# Mutating a minibinder against an AA1-like domain-containing protein

The target is an AA1-like domain-containing protein from leotiomyceta.

Target sequence: MLFNAASILALAATASTAAVRRADYGSWDFSGFVSFPASGYLSYGVDATYTNSQLAAPIEVTCSYLYNPQTKTETASCSDPSFTYDFGGVRMANTISTVTLTQTVELDGNSVTVTGAQEFDWDFSSGSGRSGSAKGPIAAQTATS

Starting binder: NGFLGGGSFNKEDARELIEDTLEYWREELRKDRSREAIREARSEFRTLLSNYEDYFTPEEVRDFRRQLRRITQ

Predicted starting complex, target first:
Amino acid sequence: MLFNAASILALAATASTAAVRRADYGSWDFSGFVSFPASGYLSYGVDATYTNSQLAAPIEVTCSYLYNPQTKTETASCSDPSFTYDFGGVRMANTISTVTLTQTVELDGNSVTVTGAQEFDWDFSSGSGRSGSAKGPIAAQTATS
Amino acid sequence: NGFLGGGSFNKEDARELIEDTLEYWREELRKDRSREAIREARSEFRTLLSNYEDYFTPEEVRDFRRQLRRITQ
């Protein structure tokens, strides 16, 4: 009387562990700004909006940075302390760089740290050529909890 | 911190800024070599270097000044 193996097998295991697709990690709408004025007072800015189909509303973040070379002080802040950015060494003479973003978000009741990277060709054509901007999507590529 | 490659601003960051700015002026003076443009490049470099020269030895500062002279000749 061996029966029943088929009914057990089909059920839950395959459905609950289905692949987490890269699209499930969300993405940012990224906007970045860098400035290298002749005075050497360096400034940067970020606006990033994170969206994920699991979120009812986007998460917006704004960051700023200023370097004062006379006092050798850096002033930096982000409205979300879990958000970090790296512009990948963009400069006036090297305008192609990889931007990397990291943020901790709540997905389905879990605290998840998402990371994504995207290459940009920064636009330094406005003004004197000492300020550059980059704008576009960055997909989250990894997630840890 | 948030400087371009992470970490606090240091001597290597200051060198990259100075060298990148010299390349910026080299390109600008290729496009416009008027007396006004040369005067502006010299004035702006003096300001930049005065704000950053504490990162460098006197020999390094002299080398940066030589590079600007070649660009503005």
């Amino acid at each position: 009387m061996l029966f029943n193996a088929a009914s057990i097998l089909a059920l839950a295991a395959t459905a609950s562990t289905a692949a987490v697709r890269r699209a499930d990690y969300g993405s940012w709408d990224f906007s970045g700004f860098v400035s290298f004025p002749a005075s050497g007072y360096l400034s940067y800015g970020v606006d990033a909006t994170y969206t994920n189909s699991q979120l009812a509303a986007p998460i917006e973040v704004t960051c700023s940075y200023l370097y004062n070379p006379q006092t050798k002080t850096e002033t930096a802040s982000c409205s979300d302390p879990s958000f970090t950015y790296d512009f990948g060494g963009v400069r006036m003479a090297n305008t192609i760089s990889t931007v990397t973003l990291t943020q901790t978000v709540e997905l389905d009741g879990n605290s998840v740290t998402v990371t994504g990277a995207q290459e940009f060709d920064w636009d330094f054509s406005s003004g004197s050529g000492r300020s550059g901007s980059a704008k576009g999507p960055i997909a989250a590529q990894t997630a840890t909890s | 911190n948030g400087f371009l490659g992470g970490g606090s601003f240091n001597k290597e960051d200051a060198r990259e800024l100075i060298e990148d700015t010299l390349e910026y002026w080299r390109e600008e003076l290729r496009k416009d070599r008027s007396r006004e443009a040369i005067r502006e490049a010299r004035s702006e470099f003096r300001t930049l270097l005065s704000n950053y020269e504490d990162y460098f030895t006197p020999e390094e500062v002299r080398d940066f000044r030589r590079q600007l002279r070649r660009i503005t000749q």

All structures and outcomes here come from computer prediction, and real binding may differ.

## 1. What does F9M/Y55R do?

Prediction: F9M/Y55R greatly reduces predicted binding. In the starting binder, loop residue F9 rests against the target's L42, Y67 and E74, while Y55 on helix 2 hydrogen-bonds to target Y67 and touches K72. The variant cannot be placed reliably. Losing either ring could matter, and arginine may be unwelcome beside a lysine.

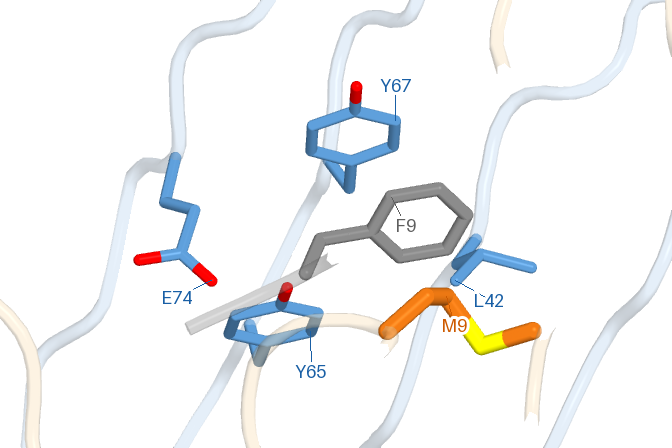
F9M near target L42, Y65, Y67 and E74, with the old side chain gray, the new one orange and target residues blue. These views use one predicted model apiece and draw its polar contacts as dashes; the description keeps to bonds found in a majority of the models.

## 2. How does L4A/D54N fare?

Prediction: L4A/D54N is predicted to bind far more weakly. The binder's loop residue L4 sits among the target's hydrophobic F36, Y44, F87 and V90, and D54 on helix 2 forms a salt bridge with target K72. Alanine offers less nonpolar surface and asparagine has no charge, so both interactions may suffer. No dependable binding arrangement emerges.

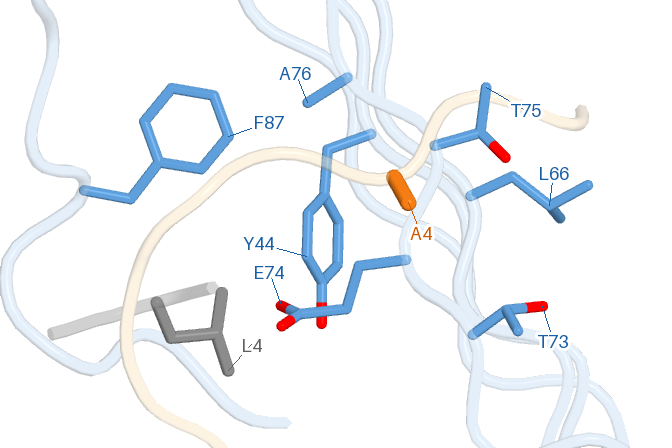
L4A overlaid on the earlier design's pose, near target Y44, E74 and F87.

## 3. What happens with N1A/L4W?

Prediction: N1A/L4W underperforms in silico. The binder's N1 has no lasting contact, and alanine only grazes target Y85. W4 touches target F36 and L42 but gives up Y44, F87 and V90, while binder F3 loses target L42. Tryptophan may fit leucine's place poorly.

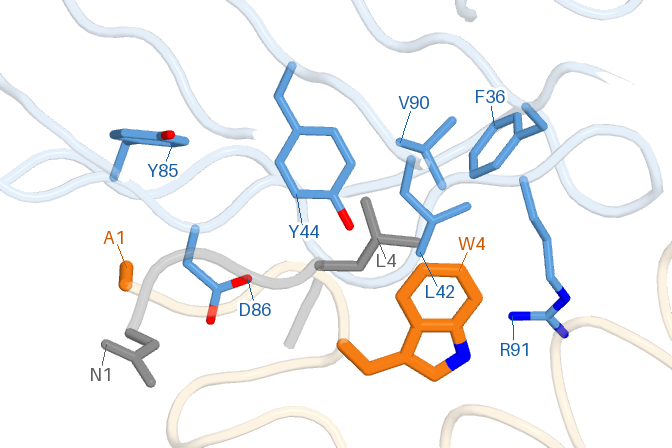
L4W and N1A with target F36, L42, Y44, Y85 and V90.

## 4. What is the effect of L4Y/E16D?

Prediction: L4Y/E16D is predicted to destabilize the complex. Binder Y4 keeps target Y44 and V90 and hydrogen-bonds to the V90 backbone, but loses F36 and F87.

On helix 1, D16 touches target R91 without E16's salt bridge. Binder D20 takes over that bridge but drops its backbone hydrogen bonds to target M92 and A93, and binder E23 leaves A93. Either mutation could be responsible.

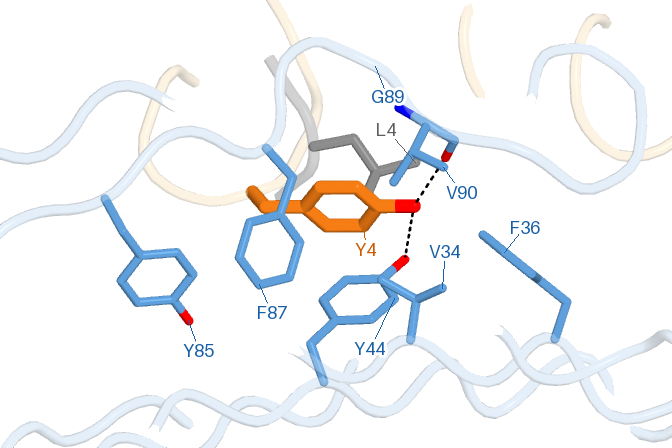
L4Y among target F36, Y44, F87 and V90.

## 5. Where does G2D/F3D lead?

Prediction: G2D/F3D sharply reduces predicted binding. In the binder's loop, G2 only brushes target Y65, but F3 lies against target L42, Y44 and Y65. The variant's position is uncertain, plausibly because two carboxylates are poor partners for this largely nonpolar surface.

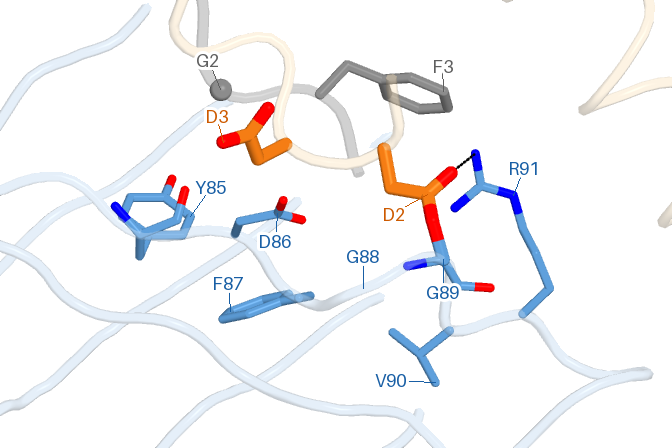
F3D and G2D near target Y85, D86, F87 and R91.

## 6. What does F9Y/Y55F change?

Prediction: F9Y/Y55F underperforms badly in silico. The binder gains a hydroxyl at position 9, beside target L42, Y67 and E74, and loses the one that lets Y55 hydrogen-bond to target Y67. Both rings remain, yet the model finds no convincing complex. Aromatic character alone seems insufficient for at least one of these positions.

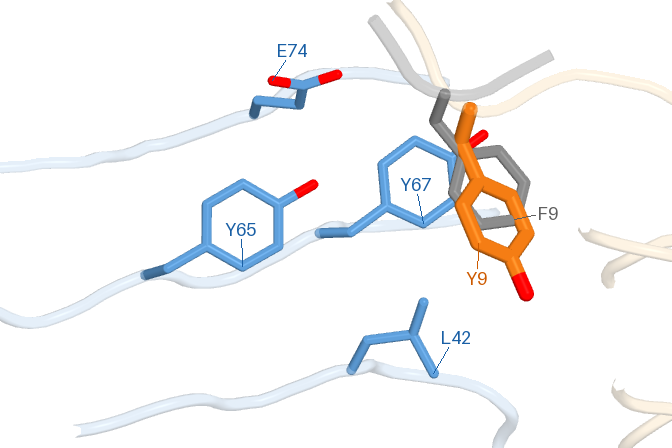
F9Y beside target L42, Y65, Y67 and E74.

## 7. How does D20N/E23D perform?

Prediction: Predicted binding falls steeply with D20N/E23D. On helix 1, the binder's D20 touches target R91 and M92 and hydrogen-bonds to the backbone of M92 and A93, while its E23 leans on A93. No reliable placement remains. Neutralizing one acid and shortening the other may loosen the helix's hold on this target loop.

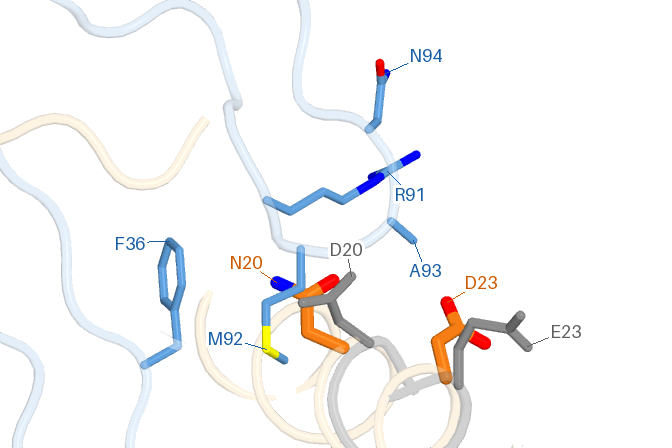
D20N and E23D with target R91, M92 and A93.

## 8. What comes of E44W/D54Y?

Prediction: E44W/D54Y is predicted to bind more weakly. These helix 2 mutations remove the binder's salt bridges to target R130 and K72, respectively. W44 keeps contact with target A38 and R130 and adds M92, while Y54 hydrogen-bonds to target Y67 and touches K72.

Binder E40 picks up a bridge to R130, but binder Y24 loses target S128 and R130, and binder Y55 loses K72. The new rings may be displacing their neighbors.

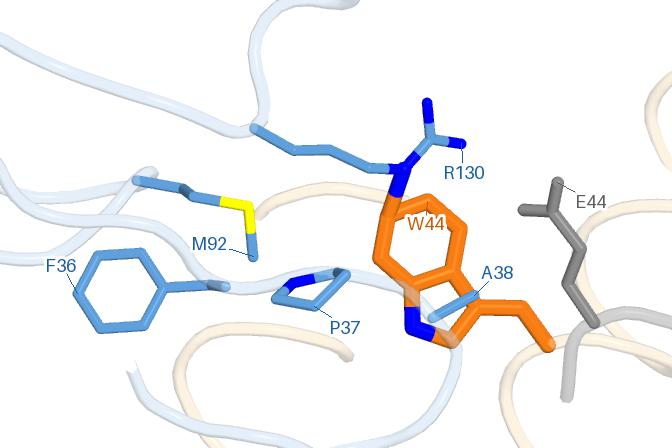
E44W near target A38, M92 and R130.

## 9. What does E23G/Y52H do?

Prediction: E23G/Y52H is predicted to destabilize the complex severely. The binder's Y52, on helix 2, nestles against target G40, Y67 and P69 and hydrogen-bonds to the G40 backbone. The shorter histidine may not reach. Glycine removes the side chain touching target A93 and could also weaken helix 1. The variant cannot be docked with confidence.

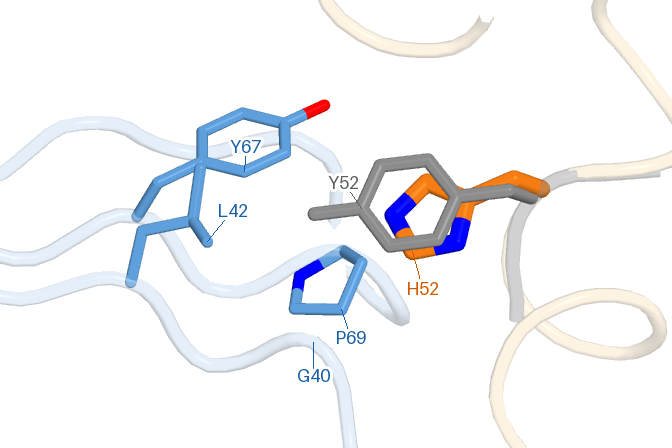
Y52H overlaid on the earlier design's pose, with target G40, Y67 and P69.

## 10. How does S8R/D54Y fare?

Prediction: S8R/D54Y lowers predicted binding by a wide margin. The binder's loop residue S8 only skims target E74. Arginine could in principle pair with that acid, but there is no trustworthy structure to show it. D54Y again removes the charge facing target K72, a possible cost shared with variant 8.

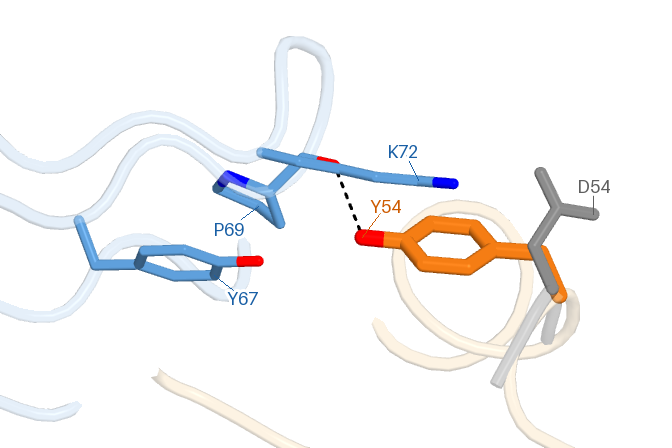
D54Y beside target Y67, P69 and K72.

## 11. What happens with F3D/F9V?

Prediction: F3D/F9V underperforms in silico. The binder adopts a different pose, in which D3 has no persistent contact and V9 meets target S64, Y65 and T75. Both original phenylalanines touch target L42, so together they may help hold the binder's loop in place.

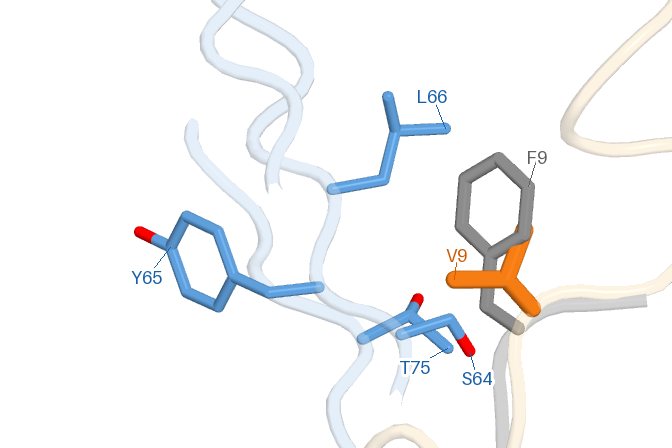
F9V with the old binder overlaid on the new pose, near target S64, Y65 and T75.

## 12. What is the effect of N1S/Y55W?

Prediction: N1S/Y55W is predicted to bind much more weakly. The variant has no well-defined placement. Binder N1 has no stable contact to lose, which makes Y55W the likelier cause, though this is unproven. Tryptophan is bulkier and lacks the hydroxyl that bonds to target Y67.

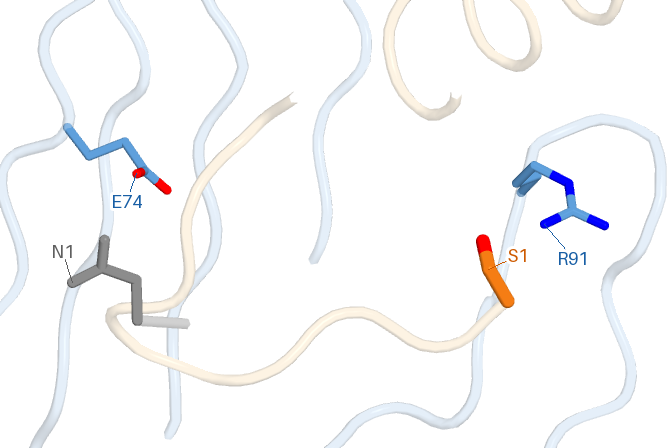
N1S overlaid on the earlier design's pose, with target E74 and R91.

## 13. Where does N1H/L4G lead?

Prediction: With N1H/L4G, predicted binding is heavily reduced. Histidine replaces the binder's loosely engaged first residue, while glycine removes the side chain lying among target F36, Y44, F87 and V90. As with L4A, the complex is too uncertain to interpret, which fits a need for hydrophobic bulk here.

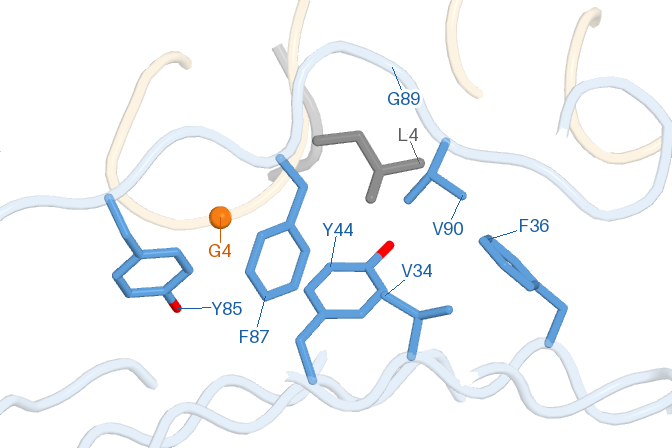
L4G overlaid on the earlier design's pose, among target F36, Y44, F87 and V90.

## 14. What does Y24L/Y52E change?

Prediction: Y24L/Y52E underperforms severely in silico. On helix 1, binder Y24 touches target M92, S128, G129 and R130 and hydrogen-bonds to the S128 backbone, a bond leucine's side chain cannot make. Y52E puts a charge where a ring meets target G40, Y67 and P69. With no credible pose, the two effects cannot be separated.

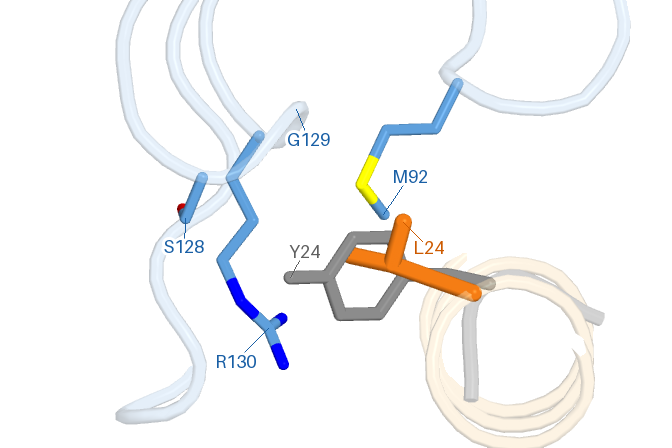
Y24L near target M92, S128, G129 and R130.

## 15. How does L17Y/T21S perform?

Prediction: L17Y/T21S is predicted to bind far more tightly, and becomes the best design so far. On helix 1, binder L17 touches only target L42. Tyrosine keeps that contact, adds F36 and G40, and hydrogen-bonds to the backbone of F36 and P37. Binder S21, like T21, just grazes target M92, and now R130 too.

Binder E16 now packs against target R91, and D20 trades its backbone hydrogen bonds for a salt bridge to it. Binder L4 loses target Y44. Tyrosine's reach and hydroxyl look like the main benefit, though neither mutation is tested alone.

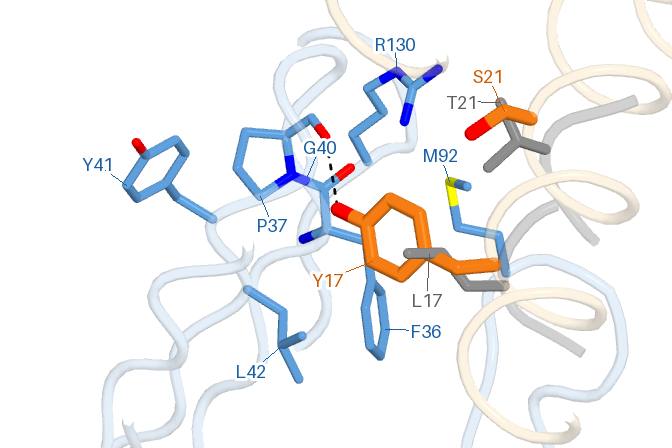
L17Y and T21S with target F36, P37, G40, L42, M92 and R130.

## 16. What comes of S8A/D20E?

Prediction: S8A/D20E reduces predicted binding relative to the L17Y/T21S design. Binder A8, like serine, hardly meets target E74. E20 touches target R91 but loses the salt bridge, and binder E16 stops packing there. Binder F3, L4 and Y52 gain contacts with target F36, Y44 and Y67, respectively, apparently without compensating. Glutamate may be too long at position 20.

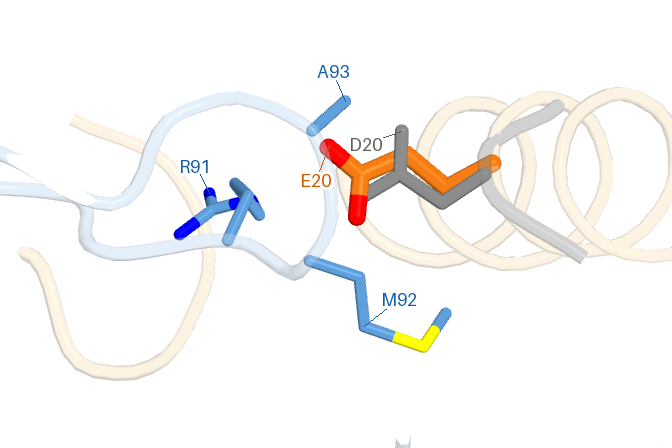
D20E beside target R91, M92 and A93.

## 17. What does E16D/L48T do?

Prediction: E16D/L48T leaves predicted binding essentially unchanged, so it is not carried forward. Binder D16 adds a salt bridge to target R91. On helix 2, L48 only brushes target A38, S39 and G40, whereas threonine hydrogen-bonds to the A38 backbone.

Binder G2 and L4 gain backbone hydrogen bonds to target Y44, and L4 packs against it again, but binder Y17 loses its bond to target F36. The gains and losses may cancel.

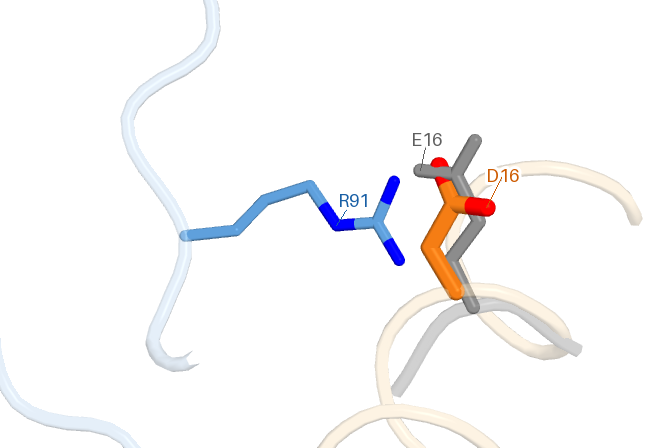
E16D next to target R91.

## 18. How does E16D/Y24L fare?

Prediction: E16D/Y24L outperforms the L17Y/T21S design in silico and becomes the best design so far, retaining all four mutations. Binder D16 again bridges to target R91. L24 keeps target R130 but gives up tyrosine's contact with M92 and its hydrogen bond to S128. Binder G2 gains a backbone hydrogen bond to target Y44, L4 regains target Y44 and F87, and Y17 loses its bond to target F36.

Variant 17 shares many of these changes, so the contacts do not fully explain the gain. Leucine's success here points toward Y52E as the problem in variant 14, although the backgrounds differ.

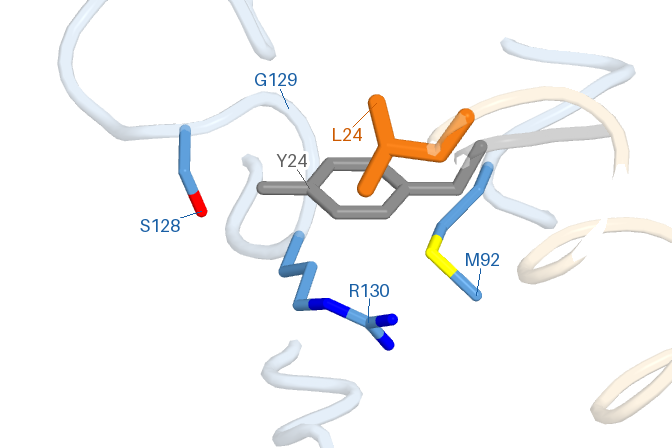
Y24L with target M92, S128, G129 and R130.

## 19. What happens with N1V/D20Q?

Prediction: N1V/D20Q is predicted to destabilize the complex and is set aside. Binder N1 now lightly brushes the target around Y65, A76 and Y85, while valine grazes only A76. Q20 touches target R91, M92 and A93 and hydrogen-bonds to the M92 backbone, but cannot form a salt bridge. Binder D13 and F3 engage R91 as D16 stops packing against it. Losing the charge at position 20 is a plausible cause.

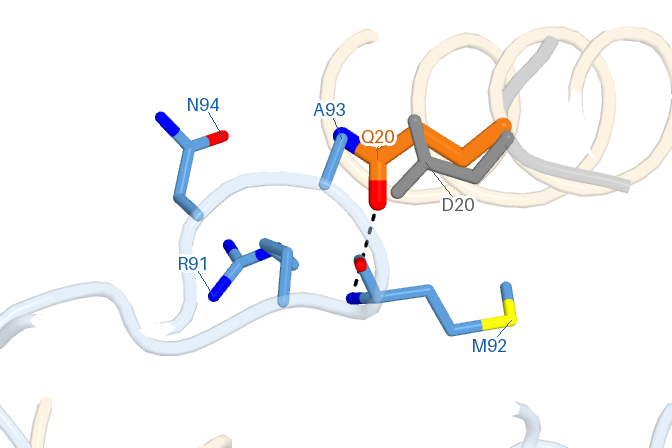
D20Q near target R91, M92 and A93.

## The final design

The best design overall is variant 18, carrying E16D/L17Y/T21S/Y24L. It is predicted to bind far more tightly than the starting binder, and its interface is modelled with confidence.

Final binder: NGFLGGGSFNKEDARDYIEDSLELWREELRKDRSREAIREARSEFRTLLSNYEDYFTPEEVRDFRRQLRRITQ

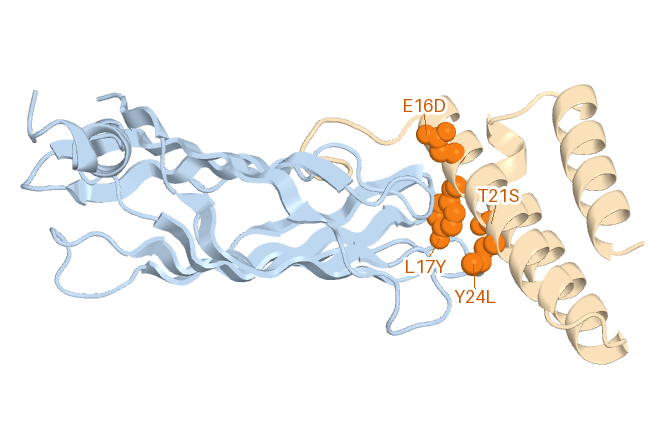
The whole final complex, with the target pale blue, the binder pale orange and side chains that differ from the start as orange spheres.

## What does this target want from a binder?

Every mutation is tested in a pair, so individual preferences are inferences. In the binder's loop, the predictions favor hydrophobic F3, L4 and F9 against the target surface formed by L42, Y44, Y65, Y67 and F87, supported by backbone hydrogen bonds to Y44. Variants with smaller or aromatic residues at position 4 all underperform in silico.

On helix 1, they favor binder Y17, whose ring meets target F36, G40, L42 and M92 while it hydrogen-bonds to the P37 backbone. Short acids at binder positions 16 and 20 suit target R91. Binder S21 and L24 meet target R130 through a hydrogen bond and packing, respectively.

On helix 2, they favor keeping Y52 and Y55, which combine ring contacts with hydrogen bonds to target G40 and Y67, respectively, alongside binder N51's bonds to target S39 and Q70. The predictions argue against replacing those tyrosines, putting charge at binder position 3, lengthening or neutralizing binder D20, or removing the acid at binder position 54.